Scientist: The target is an aspartyl protease from the TACK group.

Target sequence: MGIVYIEGLVKWGEKEEKVRFLVDSGATYTVLQRNVWERLGLTPKRTVELVLADGSTISRQLSETMIELPPYGQHYSPVILGK

Starting minibinder: PSIKDLVRFFYSLALLLFMNGDEEDIEIREKITESLINLADELERNLGDRKVVVRVAKEFLKLAEEYPKYFEEVKQYMNTDGFFKRMKEIVKNS

Predicted structure:
């Protein structure tokens, strides 16, 4: 599991916020903390299960938003909503 | 747990603490998260270097002692006992 802690922009509608977030480098998801996704007005779209290092799982909600990482451009990406 | 298992544990800890953060302790959680990811990266790049493995284990144990509330919190989601035992063994045998 390769996870990167980086700074980028999260955009939804006309709102944007510069945040630090976790990106799974093999990945399909970015994690946003609760106060970030609430301020942006993101809403849950579905539930996913995350497998932890001891083999146990946790359930979290997933949404989608625009993520901009300055050297790499912007992408519409699934995001895990922190609780 | 193997040394590679420890890397996965560091990433899981970072993920859990980051996901559960809110406005009141977001700065502390971000600091712990960044520290855990840096330790995991260093360990993964240096799996065969015993000096690095020992130093990473020592730094992890210090981090856990500094922020006991947060490392207790993660036990709600994941069994950490074997992980801590392994880190202590690495340091003890150094």
């Amino acid at each position: 599991m390769g996870i990167v802690y980086i700074e980028g922009l999260v955009k939804w509608g006309e709102k944007e916020e510069k945040v630090r977030f976790l990106v799974d480098s093999g990945a399909t998801y970015t994690v946003l903390q609760r106060n970030v996704w609430e301020r942006l007005g993101l809403t849950p779209k579905r539930t996913v299960e995350l497998v932890l290092a001891d083999g146990s799982t946790i359930s979290r909600q997933l949404s989608e938003t625009m993520i901009e990482l300055p050297p790499y451009g912007q992408h519409y990406s699934p995001v895990i909503l922190g609780k | 747990p193997s040394i590679k298992d420890l890397v996965r544990f560091f990433y899981s800890l970072a993920l859990l603490l980051f996901m559960n953060g809110d406005e009141e302790d977001i700065e502390i959680r971000e600091k712990i998260t960044e520290s855990l990811i840096n330790l995991a990266d260093e360990l993964e790049r240096n799996l065969g270097d015993r000096k690095v493995v020992v130093r990473v284990a020592k730094e992890f144990l210090k981090l856990a002692e500094e922020y006991p509330k947060y490392f207790e919190e993660v036990k709600q989601y994941m069994n950490t006992d074997g992980f801590f035992k392994r880190m202590k063994e690495i340091v003890k045998n150094s």

All structures and binding effects here are computational predictions, not experimental measurements.

The first mutant is A14K+M19W+E23I. Binder A14 grazes target L22, and E23 grazes target N35 and R39, while M19 rests against target V31, L50 and R60. What happens?

Colleague: Computed binding goes down. K14 forms a salt bridge with target D24, I23 meets target N35, and W19 lies against target R60 and I80. Tryptophan may be too bulky here, but its effect is not isolated.

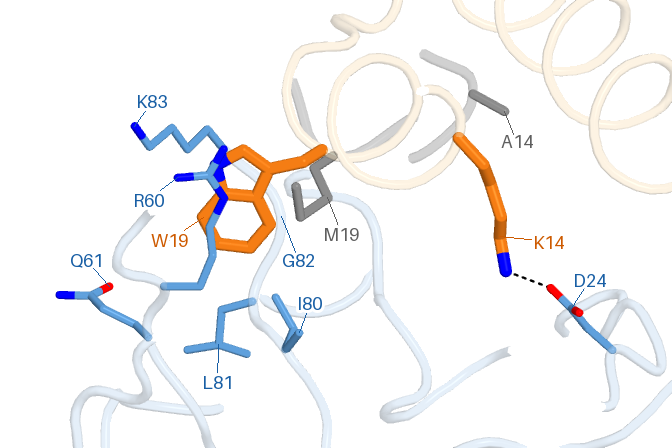
Binder M19W and A14K with target D24, R60 and I80, showing old side chains in gray, new ones in orange and target residues in blue. Throughout, dashed lines are the polar contacts of just the one model drawn; some don't hold up in repeat predictions, and the text doesn't count them.

Scientist: What about N20F+G21A+E34D+Y77F? Binder N20 hydrogen-bonds to target R60, G21 brushes target R34, E34 pairs with target R20, and Y77 contacts target S56 and I58.

Colleague: That is expected to reduce affinity greatly, and no reliable binding pose emerges. Losing polar contacts or stiffening the loop at glycine could contribute.

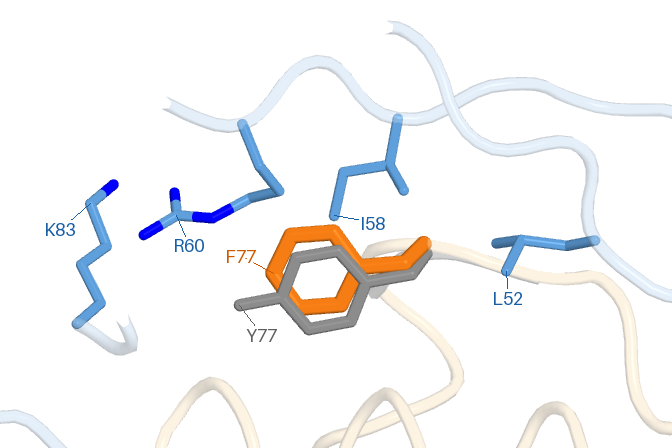
Binder Y77F with target L52, I58 and R60.

Scientist: And M19Y alone, replacing the first-helix methionine beside target V31, L50 and R60?

Colleague: It is expected to reduce affinity. Y19 keeps target V31 and L50 and adds I80 and G82, but both it and binder N20 lose target R60. The salt bridge from binder E34 to target R20 also disappears. A large ring seems to fit poorly here.

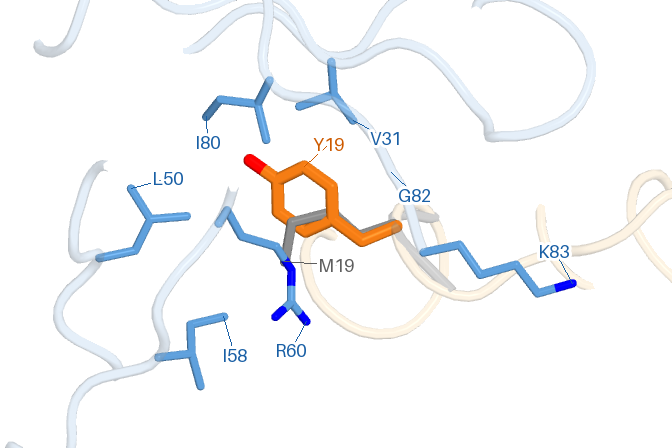
Binder M19Y with target V31, L50, R60 and I80.

Scientist: Consider R8I+S12D+F18L+Y77A. Binder R8 skims target A53, S12 hydrogen-bonds to that residue's backbone, and Y77 meets target S56 and I58. F18 nestles among target Y5, F21, L22, V31 and Q33.

Colleague: Computed binding goes down. I8 and D12 both contact target A53, but L18 retains only target V31, and A77 merely grazes target L52. The smaller side chains at 18 and 77 probably leave surface uncovered.

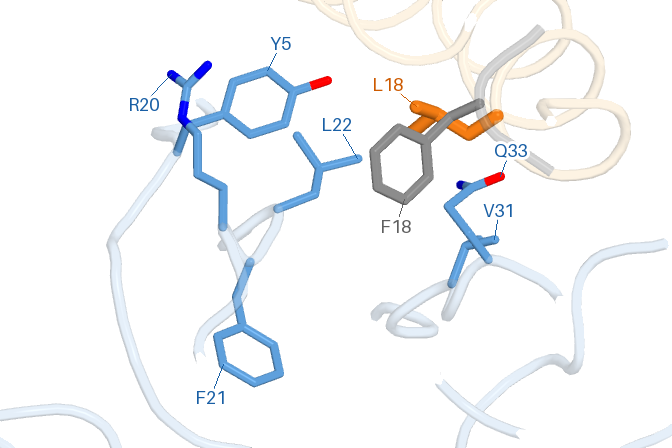
Binder F18L with target Y5, F21, L22 and V31.

Scientist: What does G21E do? This binder loop glycine lightly touches target R34 and K83.

Colleague: Predicted binding is about the same, so the starting design remains the running best. E21 hydrogen-bonds to the backbone of target R34 and N35, while binder E34 loses its salt bridge to target R20. The two effects may cancel.

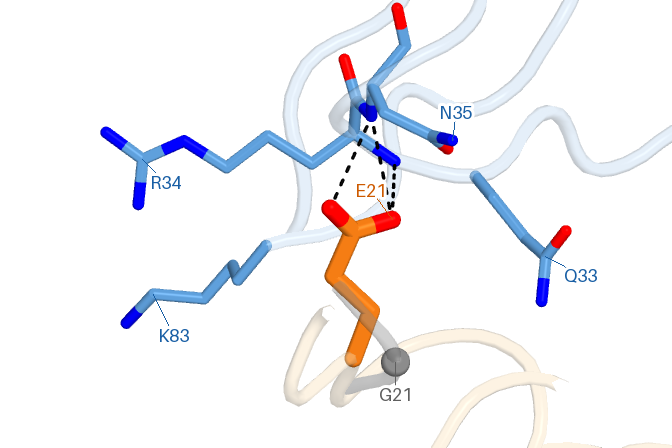
Binder G21E with target R34, N35 and K83.

Scientist: Take S12K+E30A+E34D+N79D. Binder S12 sits against target L52 and A53, E30 and E34 against target Y5, and N79's backbone bonds to target D54.

Colleague: Computed binding goes down sharply, with no dependable pose. Lysine may crowd the space that serine fits, though the other replacements could matter as much.

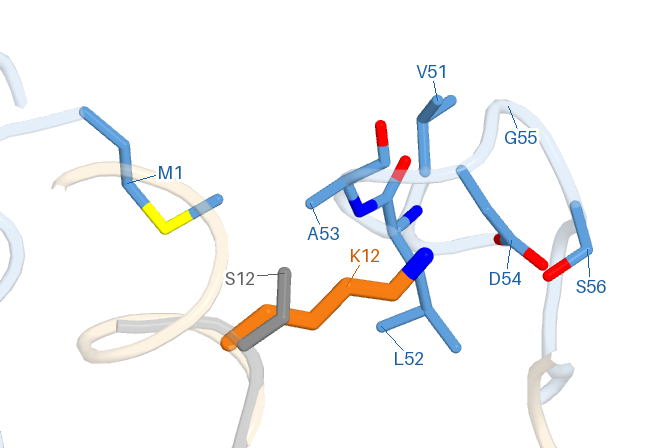
Binder S12K, overlaid on the earlier design's pose, with target L52, A53 and D54.

Scientist: How does E23I+E30Q+I37L fare? Binder E23 brushes target N35 and R39, while E30 and I37, on the second helix, lean on target Y5.

Colleague: It is expected to reduce affinity. Yet I23 meets target N35, Q30 hydrogen-bonds to target Q33, and L37 adds target I3. These contacts don't explain the decline.

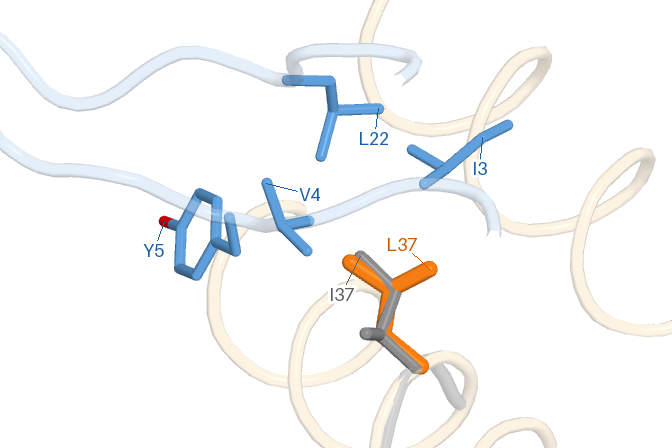
Binder I37L with target I3 and Y5.

Scientist: And R8S+F18W+E23M? Binder R8 and E23 only skim the target, whereas F18 fills the patch around target Y5, L22 and V31.

Colleague: Computed binding goes down, and the pose is too uncertain to assign contacts. Tryptophan might overfill a site that leucine underfills, but neither appears alone.

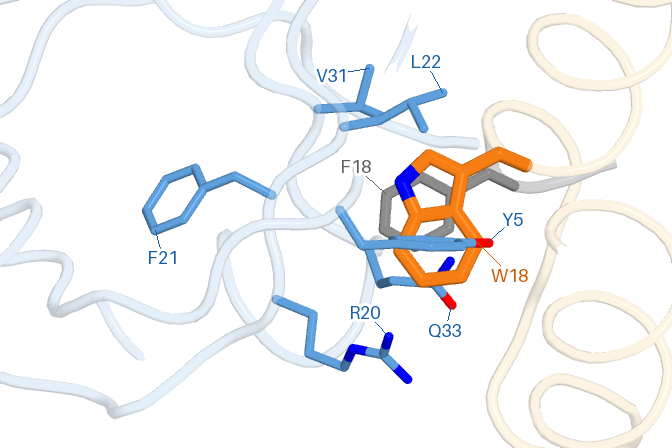
Binder F18W with target Y5, L22, V31 and Q33.

Scientist: What about Y11R+M19E+T33L? Binder Y11 touches target G2 and I3, M19 touches target V31, L50 and R60, and T33 touches target L22.

Colleague: Computed binding goes up, making this the running best. R11 hydrogen-bonds to the backbone of target M1, E19 forms a salt bridge with target R60, and L33 lies against target Y5. Binder L15 now covers target V31. Pairing with the arginine's charge may suit position 19 better than aromatic bulk, although the gain belongs to the whole set.

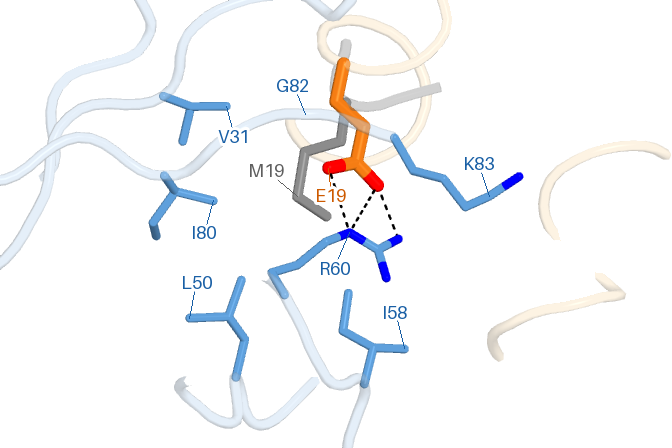
Binder M19E with target V31, R60 and G82.

Scientist: On that background, what does D41N do? Binder D41, on the second helix, has no steady target contact.

Colleague: It is expected to enhance affinity and joins the running best. N41 hydrogen-bonds to the backbone of target I3, and binder I37 gains target V4 and L22. Unlike aspartate, asparagine can donate as well as accept hydrogen bonds, which probably suits the backbone of this target strand.

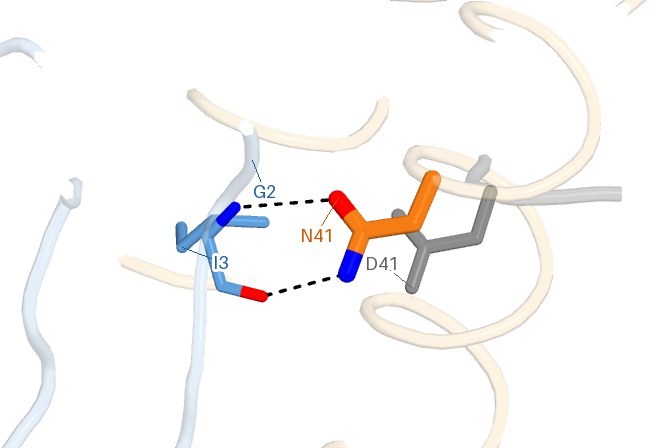
Binder D41N with target G2 and I3.

Scientist: Consider D5N+E30D+E34Q+I37V. Binder D5 grazes target A53. E30 and E34 contact target Y5, with E34 also pairing with target R20, and I37 spans target I3, V4, Y5 and L22.

Colleague: Computed binding goes up, and all four enter the running best. D30 keeps the hydrogen bond to target Y5 and takes over the salt bridge to target R20. Q34 and V37 stay on target Y5, V37 also keeps target I3, and N5 remains peripheral. Relocating the salt bridge may let the helix settle better, but no replacement is isolated.

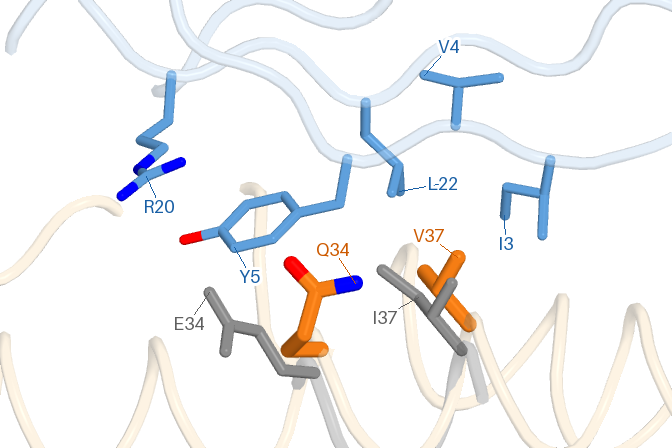
Binder I37V and E34Q with target I3, Y5 and R20.

Scientist: From there, what about L16I+D30N+E44M+Y77R? Binder L16 brushes target L52, I58 and R60, and E44 brushes target M1 and G2. D30 holds target Y5 and R20, while Y77's backbone bonds to target S56.

Colleague: This is expected to reduce affinity greatly, and the complex has no reliable pose. Neutral N30 cannot form the salt bridge, which is one possible cause.

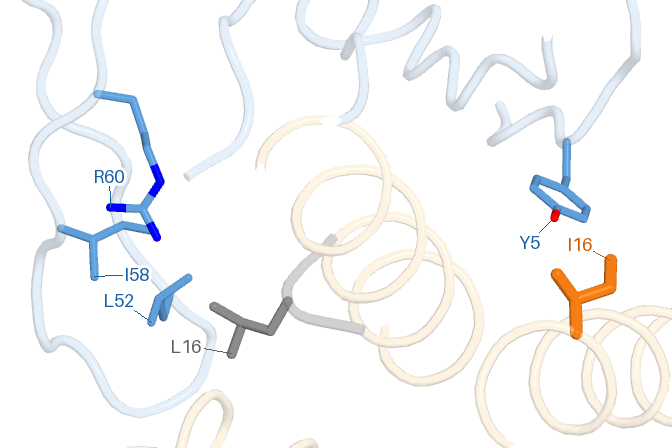
Binder L16I, overlaid on the earlier design's pose, with target L52, I58 and R60.

Scientist: And S12W+F18L+D30I? Binder S12 contacts target L52 and A53, while F18 and D30 both engage target Y5 and R20.

Colleague: Computed binding goes down steeply, leaving the new contacts uncertain. Crowding at 12, a missing ring at 18 and lost charge at 30 could each hurt.

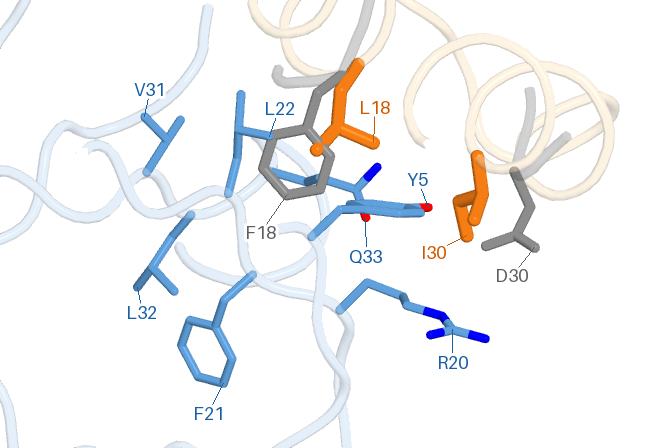
Binder F18L and D30I, overlaid on the earlier design's pose, with target Y5, R20 and V31.

Scientist: How about L16I+L33K+N41D? Binder L16 skims target L52, L33 rests on target Y5, and N41 bonds to the backbone of target I3.

Colleague: The set is expected to reduce affinity substantially, with no trustworthy pose. N41D undoes a replacement favored on its own, so it probably contributes. Lysine also puts a charge where leucine makes a nonpolar contact.

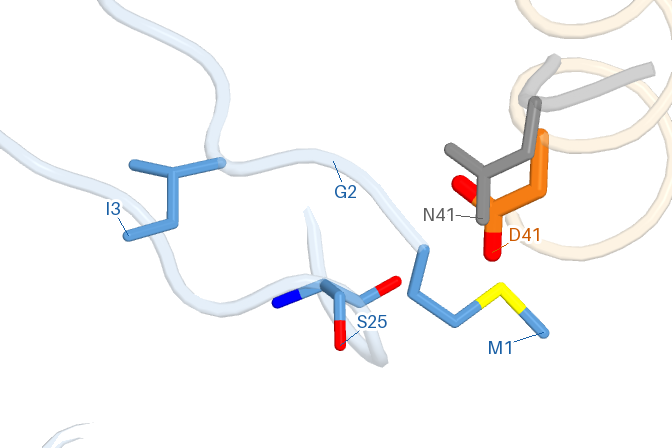
Binder N41D with target M1, G2 and I3.

Scientist: Take A14D+L15Q+L33F. These binder residues sit against target L22, V31 and Y5, respectively.

Colleague: Computed binding goes far down, and the binder's placement is uncertain. Polar groups facing leucine and valine would likely shed water without finding hydrogen-bond partners.

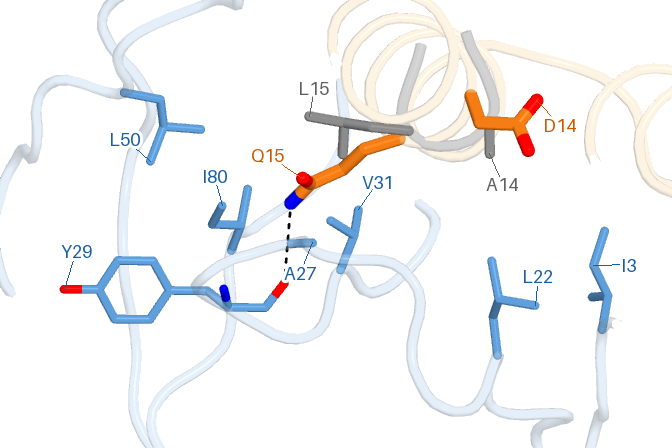
Binder L15Q and A14D with target L22 and V31.

Scientist: What does A14Q+L16N+V37G do? Binder A14 meets target L22, L16 grazes target L52, and V37 covers target I3 and Y5.

Colleague: It is expected to reduce affinity greatly, again without a clear pose. Glycine removes a nonpolar side chain and may loosen the second helix, while the amides may disturb packing along the first.

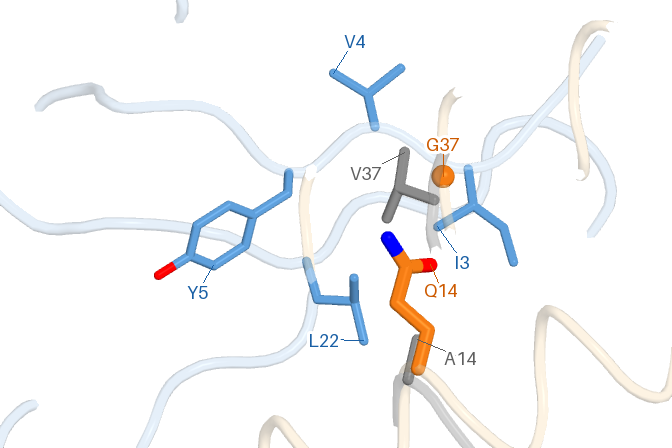
Binder A14Q and V37G with target I3, Y5 and L22.

Scientist: Which design is best overall?

Colleague: The one carrying D5N+Y11R+M19E+E30D+T33L+E34Q+I37V+D41N, which together are expected to enhance affinity greatly over the start.

Its sequence: PSIKNLVRFFRSLALLLFENGDEEDIEIRDKILQSLVNLANELERNLGDRKVVVRVAKEFLKLAEEYPKYFEEVKQYMNTDGFFKRMKEIVKNS

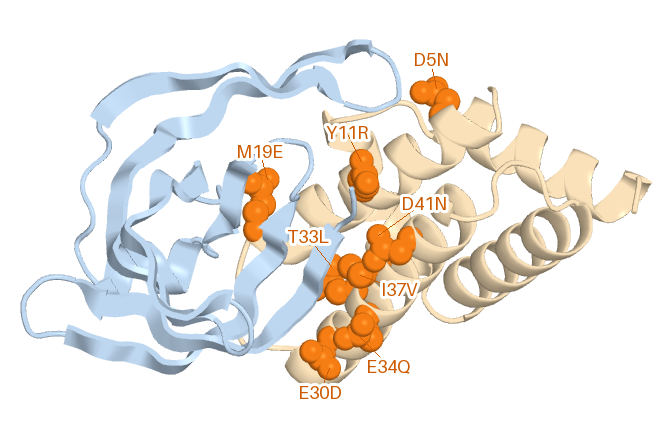
The final complex, with the target pale blue, the binder pale orange and side chains that differ from the start as orange spheres.

Scientist: So what does this target want from a binder?

Colleague: On the binder's first helix, the predictions favor phenylalanine at 18 amid target Y5, F21, L22 and V31, and an acid at 19 facing target R60. They also favor keeping a small hydrogen-bonding residue at 12 and nonpolar ones at 14 and 15.

On the second helix, they favor an acid at 30 for target Y5 and R20, aliphatic side chains at 33 and 37 against target Y5, and asparagine at 41 for the backbone of target I3. That asparagine is the only gain traced to a single replacement. Binder residues 77 to 79 add backbone hydrogen bonds and a methionine against target L52 to D54.

The predictions argue against large aromatics at binder position 19 and aspartate at 41. More tentatively, since those replacements come in groups, they disfavor resizing binder F18, adding bulk at 12, removing the charge at 30, or making 14 to 16 polar.